Fitting a nanobody to a PIN-family toxin component

A surface that mixes greasy side chains with acidic ones poses an awkward chemical problem. A binder must cover the nonpolar parts without stranding a carboxylate away from both water and a polar partner. Such a site, mostly helix with some loop, lies on a putative PIN-family toxin component of a toxin-antitoxin system from Candidatus Daviesbacteria. All complexes described here are computer models, and every binding outcome is a prediction drawn from them, not a measurement.

The target, possibly one domain of the full protein, is: MTKICLDSNIIISALLFDGKPEEILFMASGGDIETIISPSIIEEIKRNLINKFHRSDYETKKLISSVASISKIVIPKTKVKRVRYLPDNKILEAALEGKVDYIITGDKKHLLPVKEFRGIPIVTASQFIVILRSSDFSAKMPS

The starting binder, a 113-residue nanobody, is: QVQLQESGGGLVQAGGSLRLSCAASGNFSSRRIRGWYRQAPGKEREFVAAISGDGDTKYADSVKGRFTISRDNAKNTVYLQMNSLKPEDTAVYYCASFLGEYWGQGTQVTVSS

Numbering runs sequentially along each chain and follows no antibody scheme. At the start, the binder's CDR1 loop meets target Asp18 and Glu22, CDR2 lies against target Glu23 and Phe26, and CDR3 reaches target Leu15, Leu25 and Ser66. Changes are always to the binder, and each variant is compared with its parent, the best design so far.

The first variant puts leucine in place of Arg31, a CDR1 residue that packs against target Asp18. Predicted affinity rises, and this becomes the parent. Leu31 makes no steady contact, but binder Arg34 now forms salt bridges with target Asp18 and Glu22, while binder Ser29 and Ile33 give up their hydrogen bonds to those acids. Any benefit probably comes from this rearrangement around the leucine.

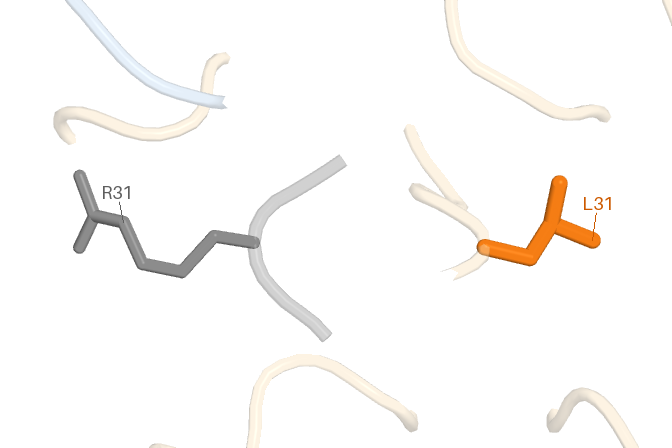
Leucine (orange) in place of Arg31 (gray), with the old binder laid onto the new pose; target residues, blue in these close-ups, are too distant to appear here. Here and below, any dashes link polar atoms that lie close in one sampled model; the text follows the consensus of the predictions, so the two can differ.

Next come tyrosine in place of Arg34, which holds those two salt bridges, and threonine in place of Glu101, a CDR3 residue touching target Lys62, Leu63 and Ser66. Predicted affinity holds about level, and the parent stays. The pose shifts, leaving Tyr34 without a steady contact and Thr101 hydrogen-bonded to the backbone of target Leu15. Binder Ser29 and Ile33 recover their hydrogen bonds, which suggests that CDR1 has more than one way to satisfy the acids.

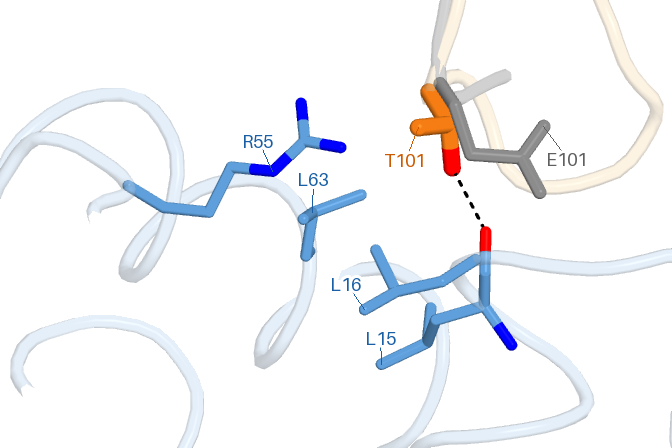
Threonine in place of Glu101 near target Leu15, Leu16, Arg55 and Leu63, with the old binder laid onto the new pose.

In CDR2, Ser52 donates a hydrogen bond to target Glu23 and packs on target Phe26. With asparagine in place of Ser52, predicted affinity falls, and the model no longer places the binder reliably. Asparagine can also donate hydrogen bonds, so the likely difficulty is its greater size and different reach in a close fit.

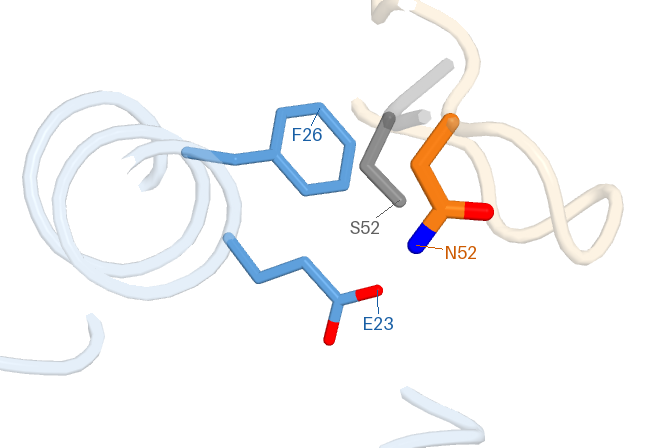
Asparagine in place of Ser52, beside target Glu23 and Phe26.

Another CDR2 variant has valine in place of Ala50 and phenylalanine in place of Asp56. Both old residues touch target Phe26, and Asp56 also pairs with target Arg133 while lying against the like-charged Glu23. Predicted affinity falls sharply, with no trustworthy pose to inspect. Crowding around the target's ring and loss of the salt bridge are both plausible, but the two changes cannot be separated.

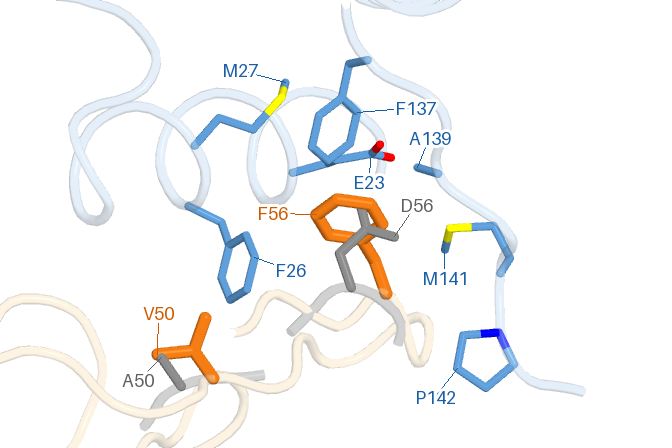
Valine in place of Ala50 and phenylalanine in place of Asp56, with nearby target residues including Glu23, Phe26 and Met27.

Lys58 of CDR2 packs on target Phe26 and forms a salt bridge with target Asp32. Asparagine in place of Lys58 leaves predicted affinity about the same, so the parent is kept. Asn58 still touches the ring but loses the bridge. That ion pair seems to be worth little, as is common when water competes for both charges.

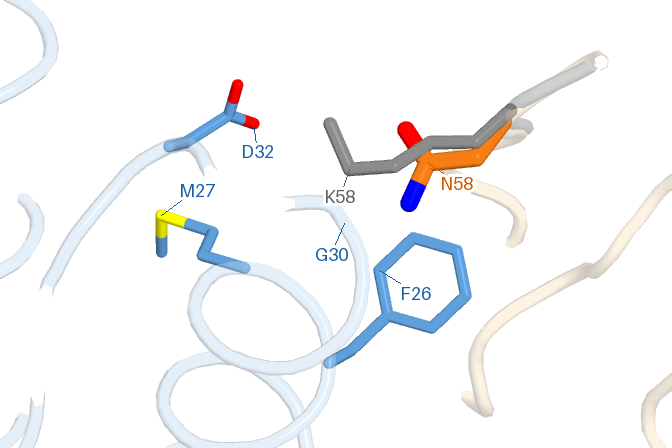
Asparagine in place of Lys58, near target Phe26, Met27, Gly30 and Asp32.

The next pair is isoleucine in place of Thr57, which only grazes target Phe26, and tyrosine in place of Phe98, a CDR3 residue lying on target Glu22, Leu25 and Phe26. Predicted affinity falls, and the binder's placement becomes uncertain. Burying tyrosine's hydroxyl among nonpolar groups could be costly, though the isoleucine may contribute too.

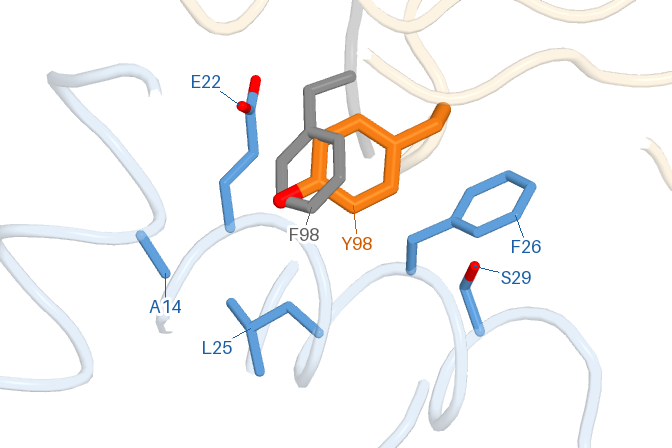
Tyrosine in place of Phe98, with target Ala14, Glu22, Leu25, Phe26 and Ser29.

Methionine in place of Asp56 removes both the repulsion from target Glu23 and the salt bridge to target Arg133. Here predicted affinity falls, and the change is dropped. Met56 packs on target Phe26, Met27 and Met141, but in CDR1 Arg32 loses its hydrogen bonds to the target backbone and Arg34 its bridge to target Asp18. The new nonpolar packing apparently fails to repay the lost polar contacts.

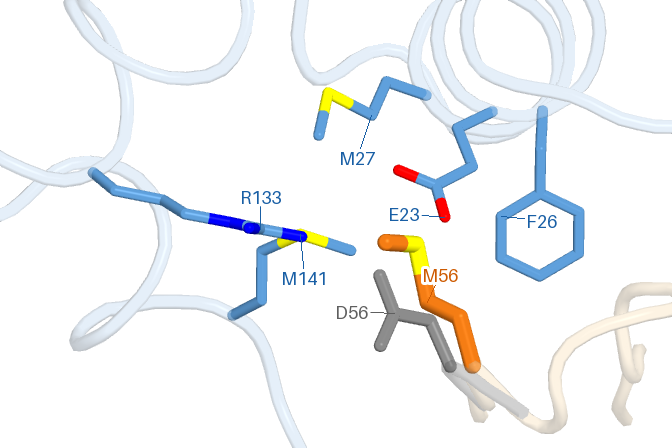
Methionine in place of Asp56, among target Glu23, Phe26, Met27, Arg133 and Met141.

Arginine in place of Asp56, the partner of target Arg133, is then combined with phenylalanine in place of Arg32. In the parent, this CDR1 arginine hydrogen-bonds to the backbone of target Ala14 and Leu15, packs on Phe17 and pairs with Glu22. The fall in predicted affinity is large, and no dependable pose emerges. Phenylalanine can supply neither the hydrogen bonds nor the charge, making it a natural suspect, although the change at 56 is not cleared.

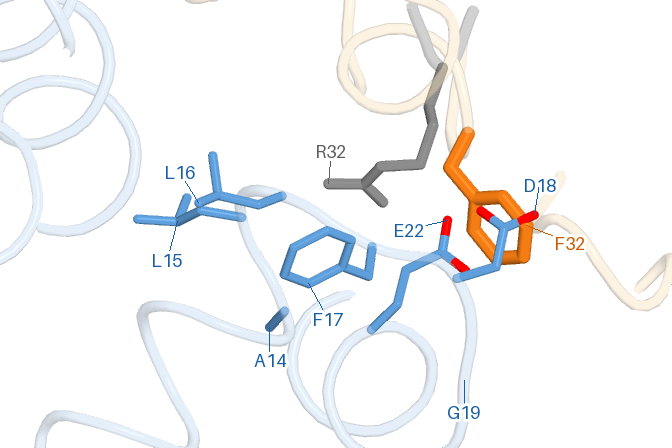
Phenylalanine in place of Arg32 near target Ala14, Leu15, Phe17 and Glu22, with the variant laid onto the earlier design's pose.

Glycine in place of Arg32 removes that same well-connected side chain, this time alongside valine in place of Asp54, a CDR2 residue close to the like charge of target Glu23. Again predicted affinity falls steeply and the pose is unresolved. Neither variant isolates binder Arg32, but its loss is what they share, which suggests that it anchors CDR1.

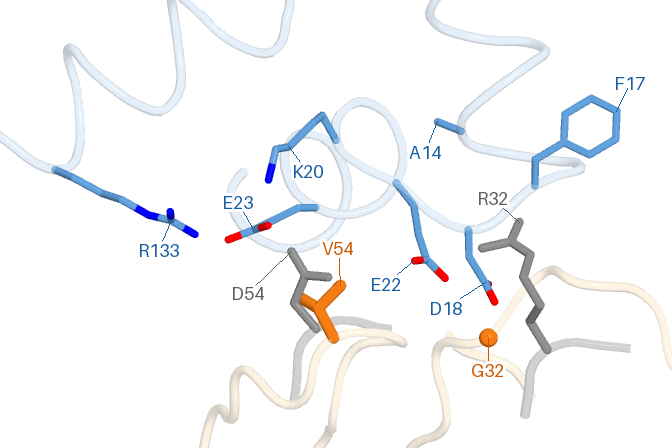
Glycine in place of Arg32 and valine in place of Asp54, with target residues including Phe17, Asp18, Glu22 and Glu23.

The following variant has arginine in place of Leu31, which has no steady partner, and leucine in place of Lys58, which touches target Phe26 and Asp32. Predicted affinity rises, giving a new parent. In a shifted pose, Leu58 packs on target Phe26 and Gly30, Arg31 returns to target Asp18, and binder Arg34 loses its salt bridges. With the first change undone, this design differs from the start only at 58, so leucine there accounts for the net predicted gain. It probably covers this nonpolar patch better than lysine or asparagine.

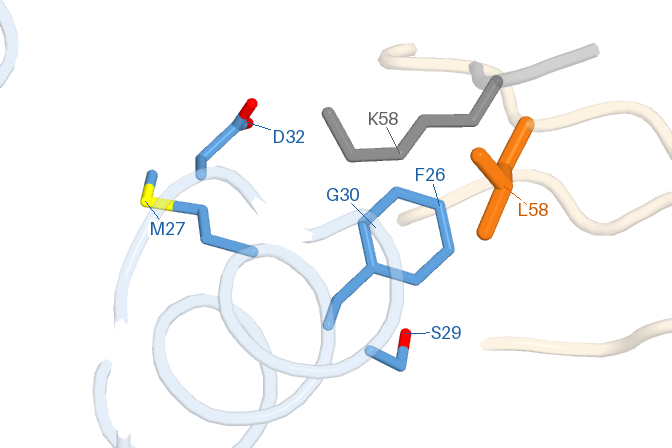
Leucine in place of Lys58, with target Phe26, Met27, Ser29, Gly30 and Asp32.

Now isoleucine goes in place of both Leu58, on target Phe26 and Gly30, and Leu99, a CDR3 residue that packs on target Leu15 and Ser66 and hydrogen-bonds to that serine through its backbone. Predicted affinity falls. Ile99 keeps these contacts, while Ile58 no longer reaches target Gly30. Branching nearer the backbone may spoil the fit at either position, even with size and greasiness unchanged.

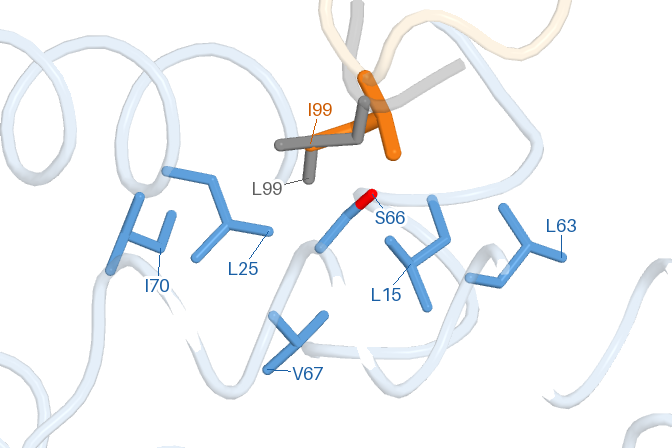
Isoleucine in place of Leu99, near target Leu15, Leu25, Leu63, Ser66, Val67 and Ile70.

Valine in place of Ile51, a CDR2 residue with no steady contact, comes together with arginine in place of Asp56, which still sits between target Glu23 and Arg133. Predicted affinity rises, and both changes carry forward. Arg56 forms a salt bridge with target Asp32, Val51 brushes target Phe26, and binder Ile33 adds packing on target Glu23. Unlike methionine, arginine removes the repulsion while keeping an ion pair, a likely benefit, though valine's share is unknown. The result also points to the loss of Arg32 as the trouble in the earlier variant carrying Arg56.

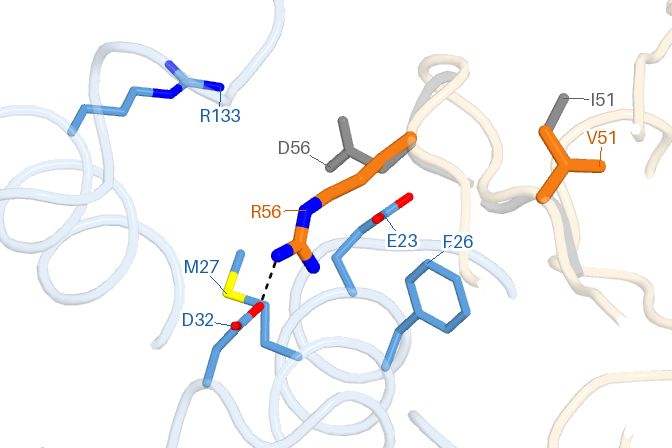
Arginine in place of Asp56 and valine in place of Ile51, with target Glu23, Phe26, Met27, Asp32 and Arg133.

Ile33 of CDR1 packs on target Glu22, Glu23 and Phe26, with a backbone hydrogen bond to Glu22, whereas Gly100 of CDR3 just skims target Leu63. With leucine in place of Ile33 and serine in place of Gly100, predicted affinity falls a long way. Leu33 loses touch with target Glu23, as does the backbone of binder Gly53, and Ser100 makes only glancing contacts. These modest differences do not explain so large a drop.

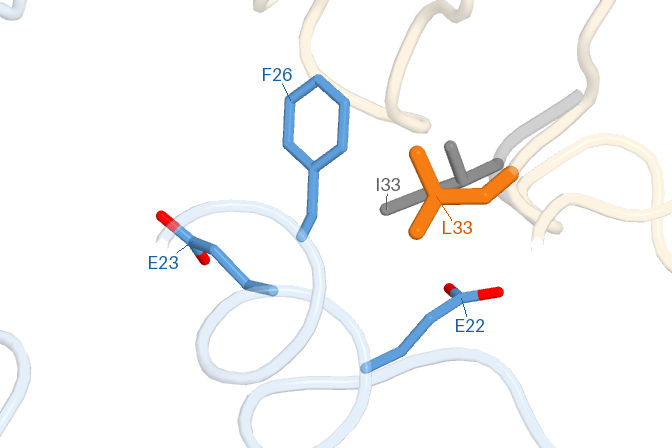
Leucine in place of Ile33, against target Glu22, Glu23 and Phe26.

In the current parent, Glu101 packs on target Leu16 and pairs with target Arg55. Phenylalanine in place of Glu101 makes little difference to predicted affinity and is not kept. The ring lies on target Leu15, Leu16, Arg55 and Leu63, but the salt bridge goes, along with some binder contacts to target Glu23 and Phe26. Gains and losses appear to cancel.

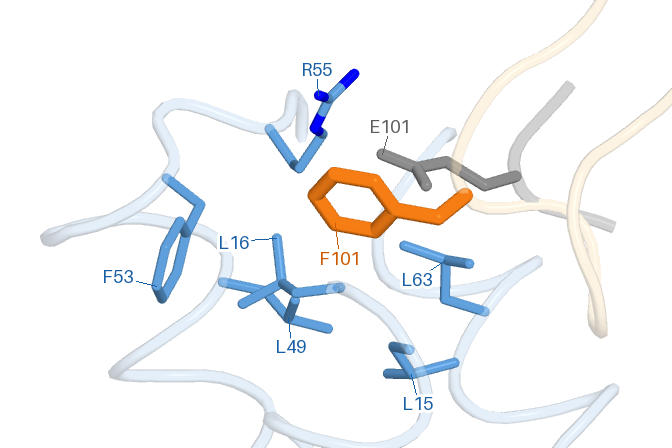
Phenylalanine in place of Glu101, with target Leu15, Leu16, Leu49, Phe53, Arg55 and Leu63.

Proline in place of Ser52, the hydrogen-bond partner of target Glu23, is paired with isoleucine in place of Leu99, on target Leu15 and Ser66. A steep fall in predicted affinity follows, and the model finds no convincing pose. Ile99 kept its contacts in an earlier variant, so proline, which donates no hydrogen bond and constrains the loop, is the likelier cause.

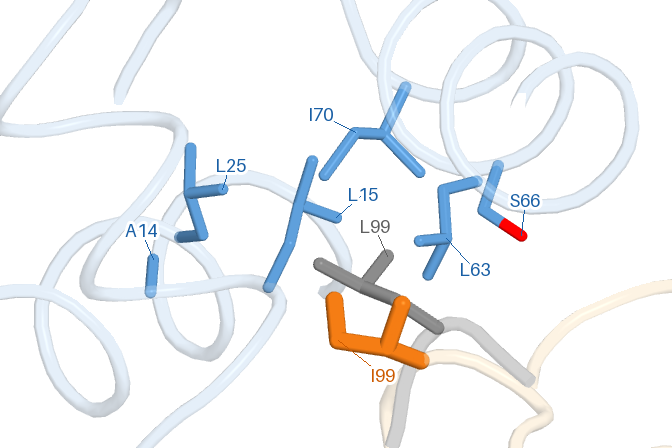
Isoleucine in place of Leu99, with target Ala14, Leu15, Leu25, Leu63, Ser66 and Ile70.

Isoleucine in place of Ala50, which rests on target Phe26, is tried with arginine in place of Leu99, the residue on target Leu15 and Ser66. Predicted affinity falls heavily, leaving no reliable pose. Extra bulk at 50 may crowd the ring, as suspected for valine, and a charge at 99 would face largely nonpolar surroundings. Either could be responsible.

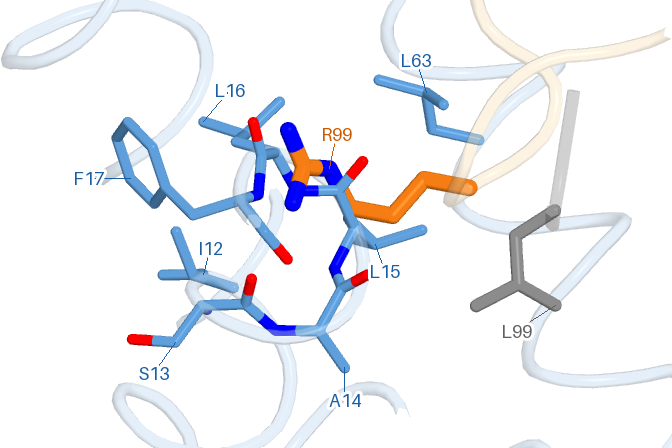
Arginine in place of Leu99 near target Ala14, Leu15, Leu16 and Leu63, with the variant laid onto the earlier design's pose.

The best design carries valine in place of Ile51, arginine in place of Asp56 and leucine in place of Lys58, all in CDR2. Its predicted affinity is far above that of the start, although the modeled interface is only moderately confident.

Its sequence is: QVQLQESGGGLVQAGGSLRLSCAASGNFSSRRIRGWYRQAPGKEREFVAAVSGDGRTLYADSVKGRFTISRDNAKNTVYLQMNSLKPEDTAVYYCASFLGEYWGQGTQVTVSS

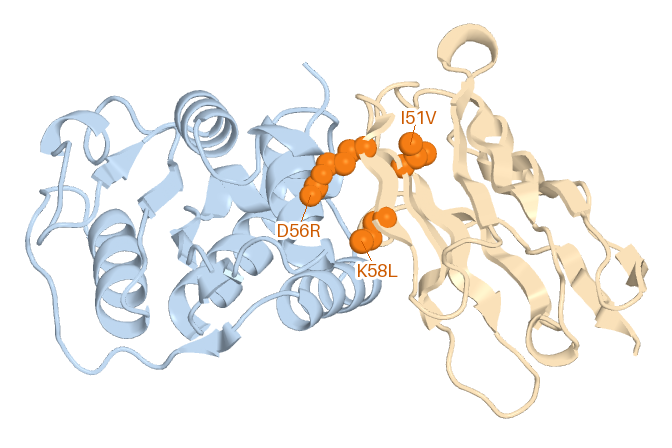
The whole final complex, with the target pale blue, the binder pale orange and the side chains that differ from the start as orange spheres.

For this target, the predictions favor close nonpolar packing around its Phe26, supplied by the binder's Ile33, small Ala50, Leu58 and Phe98, with binder Leu99 covering target Leu15. Around that center they favor well-placed partners for the target's acids: binder Arg32 for Glu22 and the neighboring backbone, Ser52 for Glu23, and Arg56 for Asp32. Binder positions 31, 34 and 101 appear more forgiving. The predictions argue against replacing Ser52 or putting methionine at 56. On the weaker evidence of paired changes, they also discourage removing Arg32, enlarging Ala50, adding a hydroxyl at 98 or a charge at 99, and treating leucine and isoleucine as interchangeable.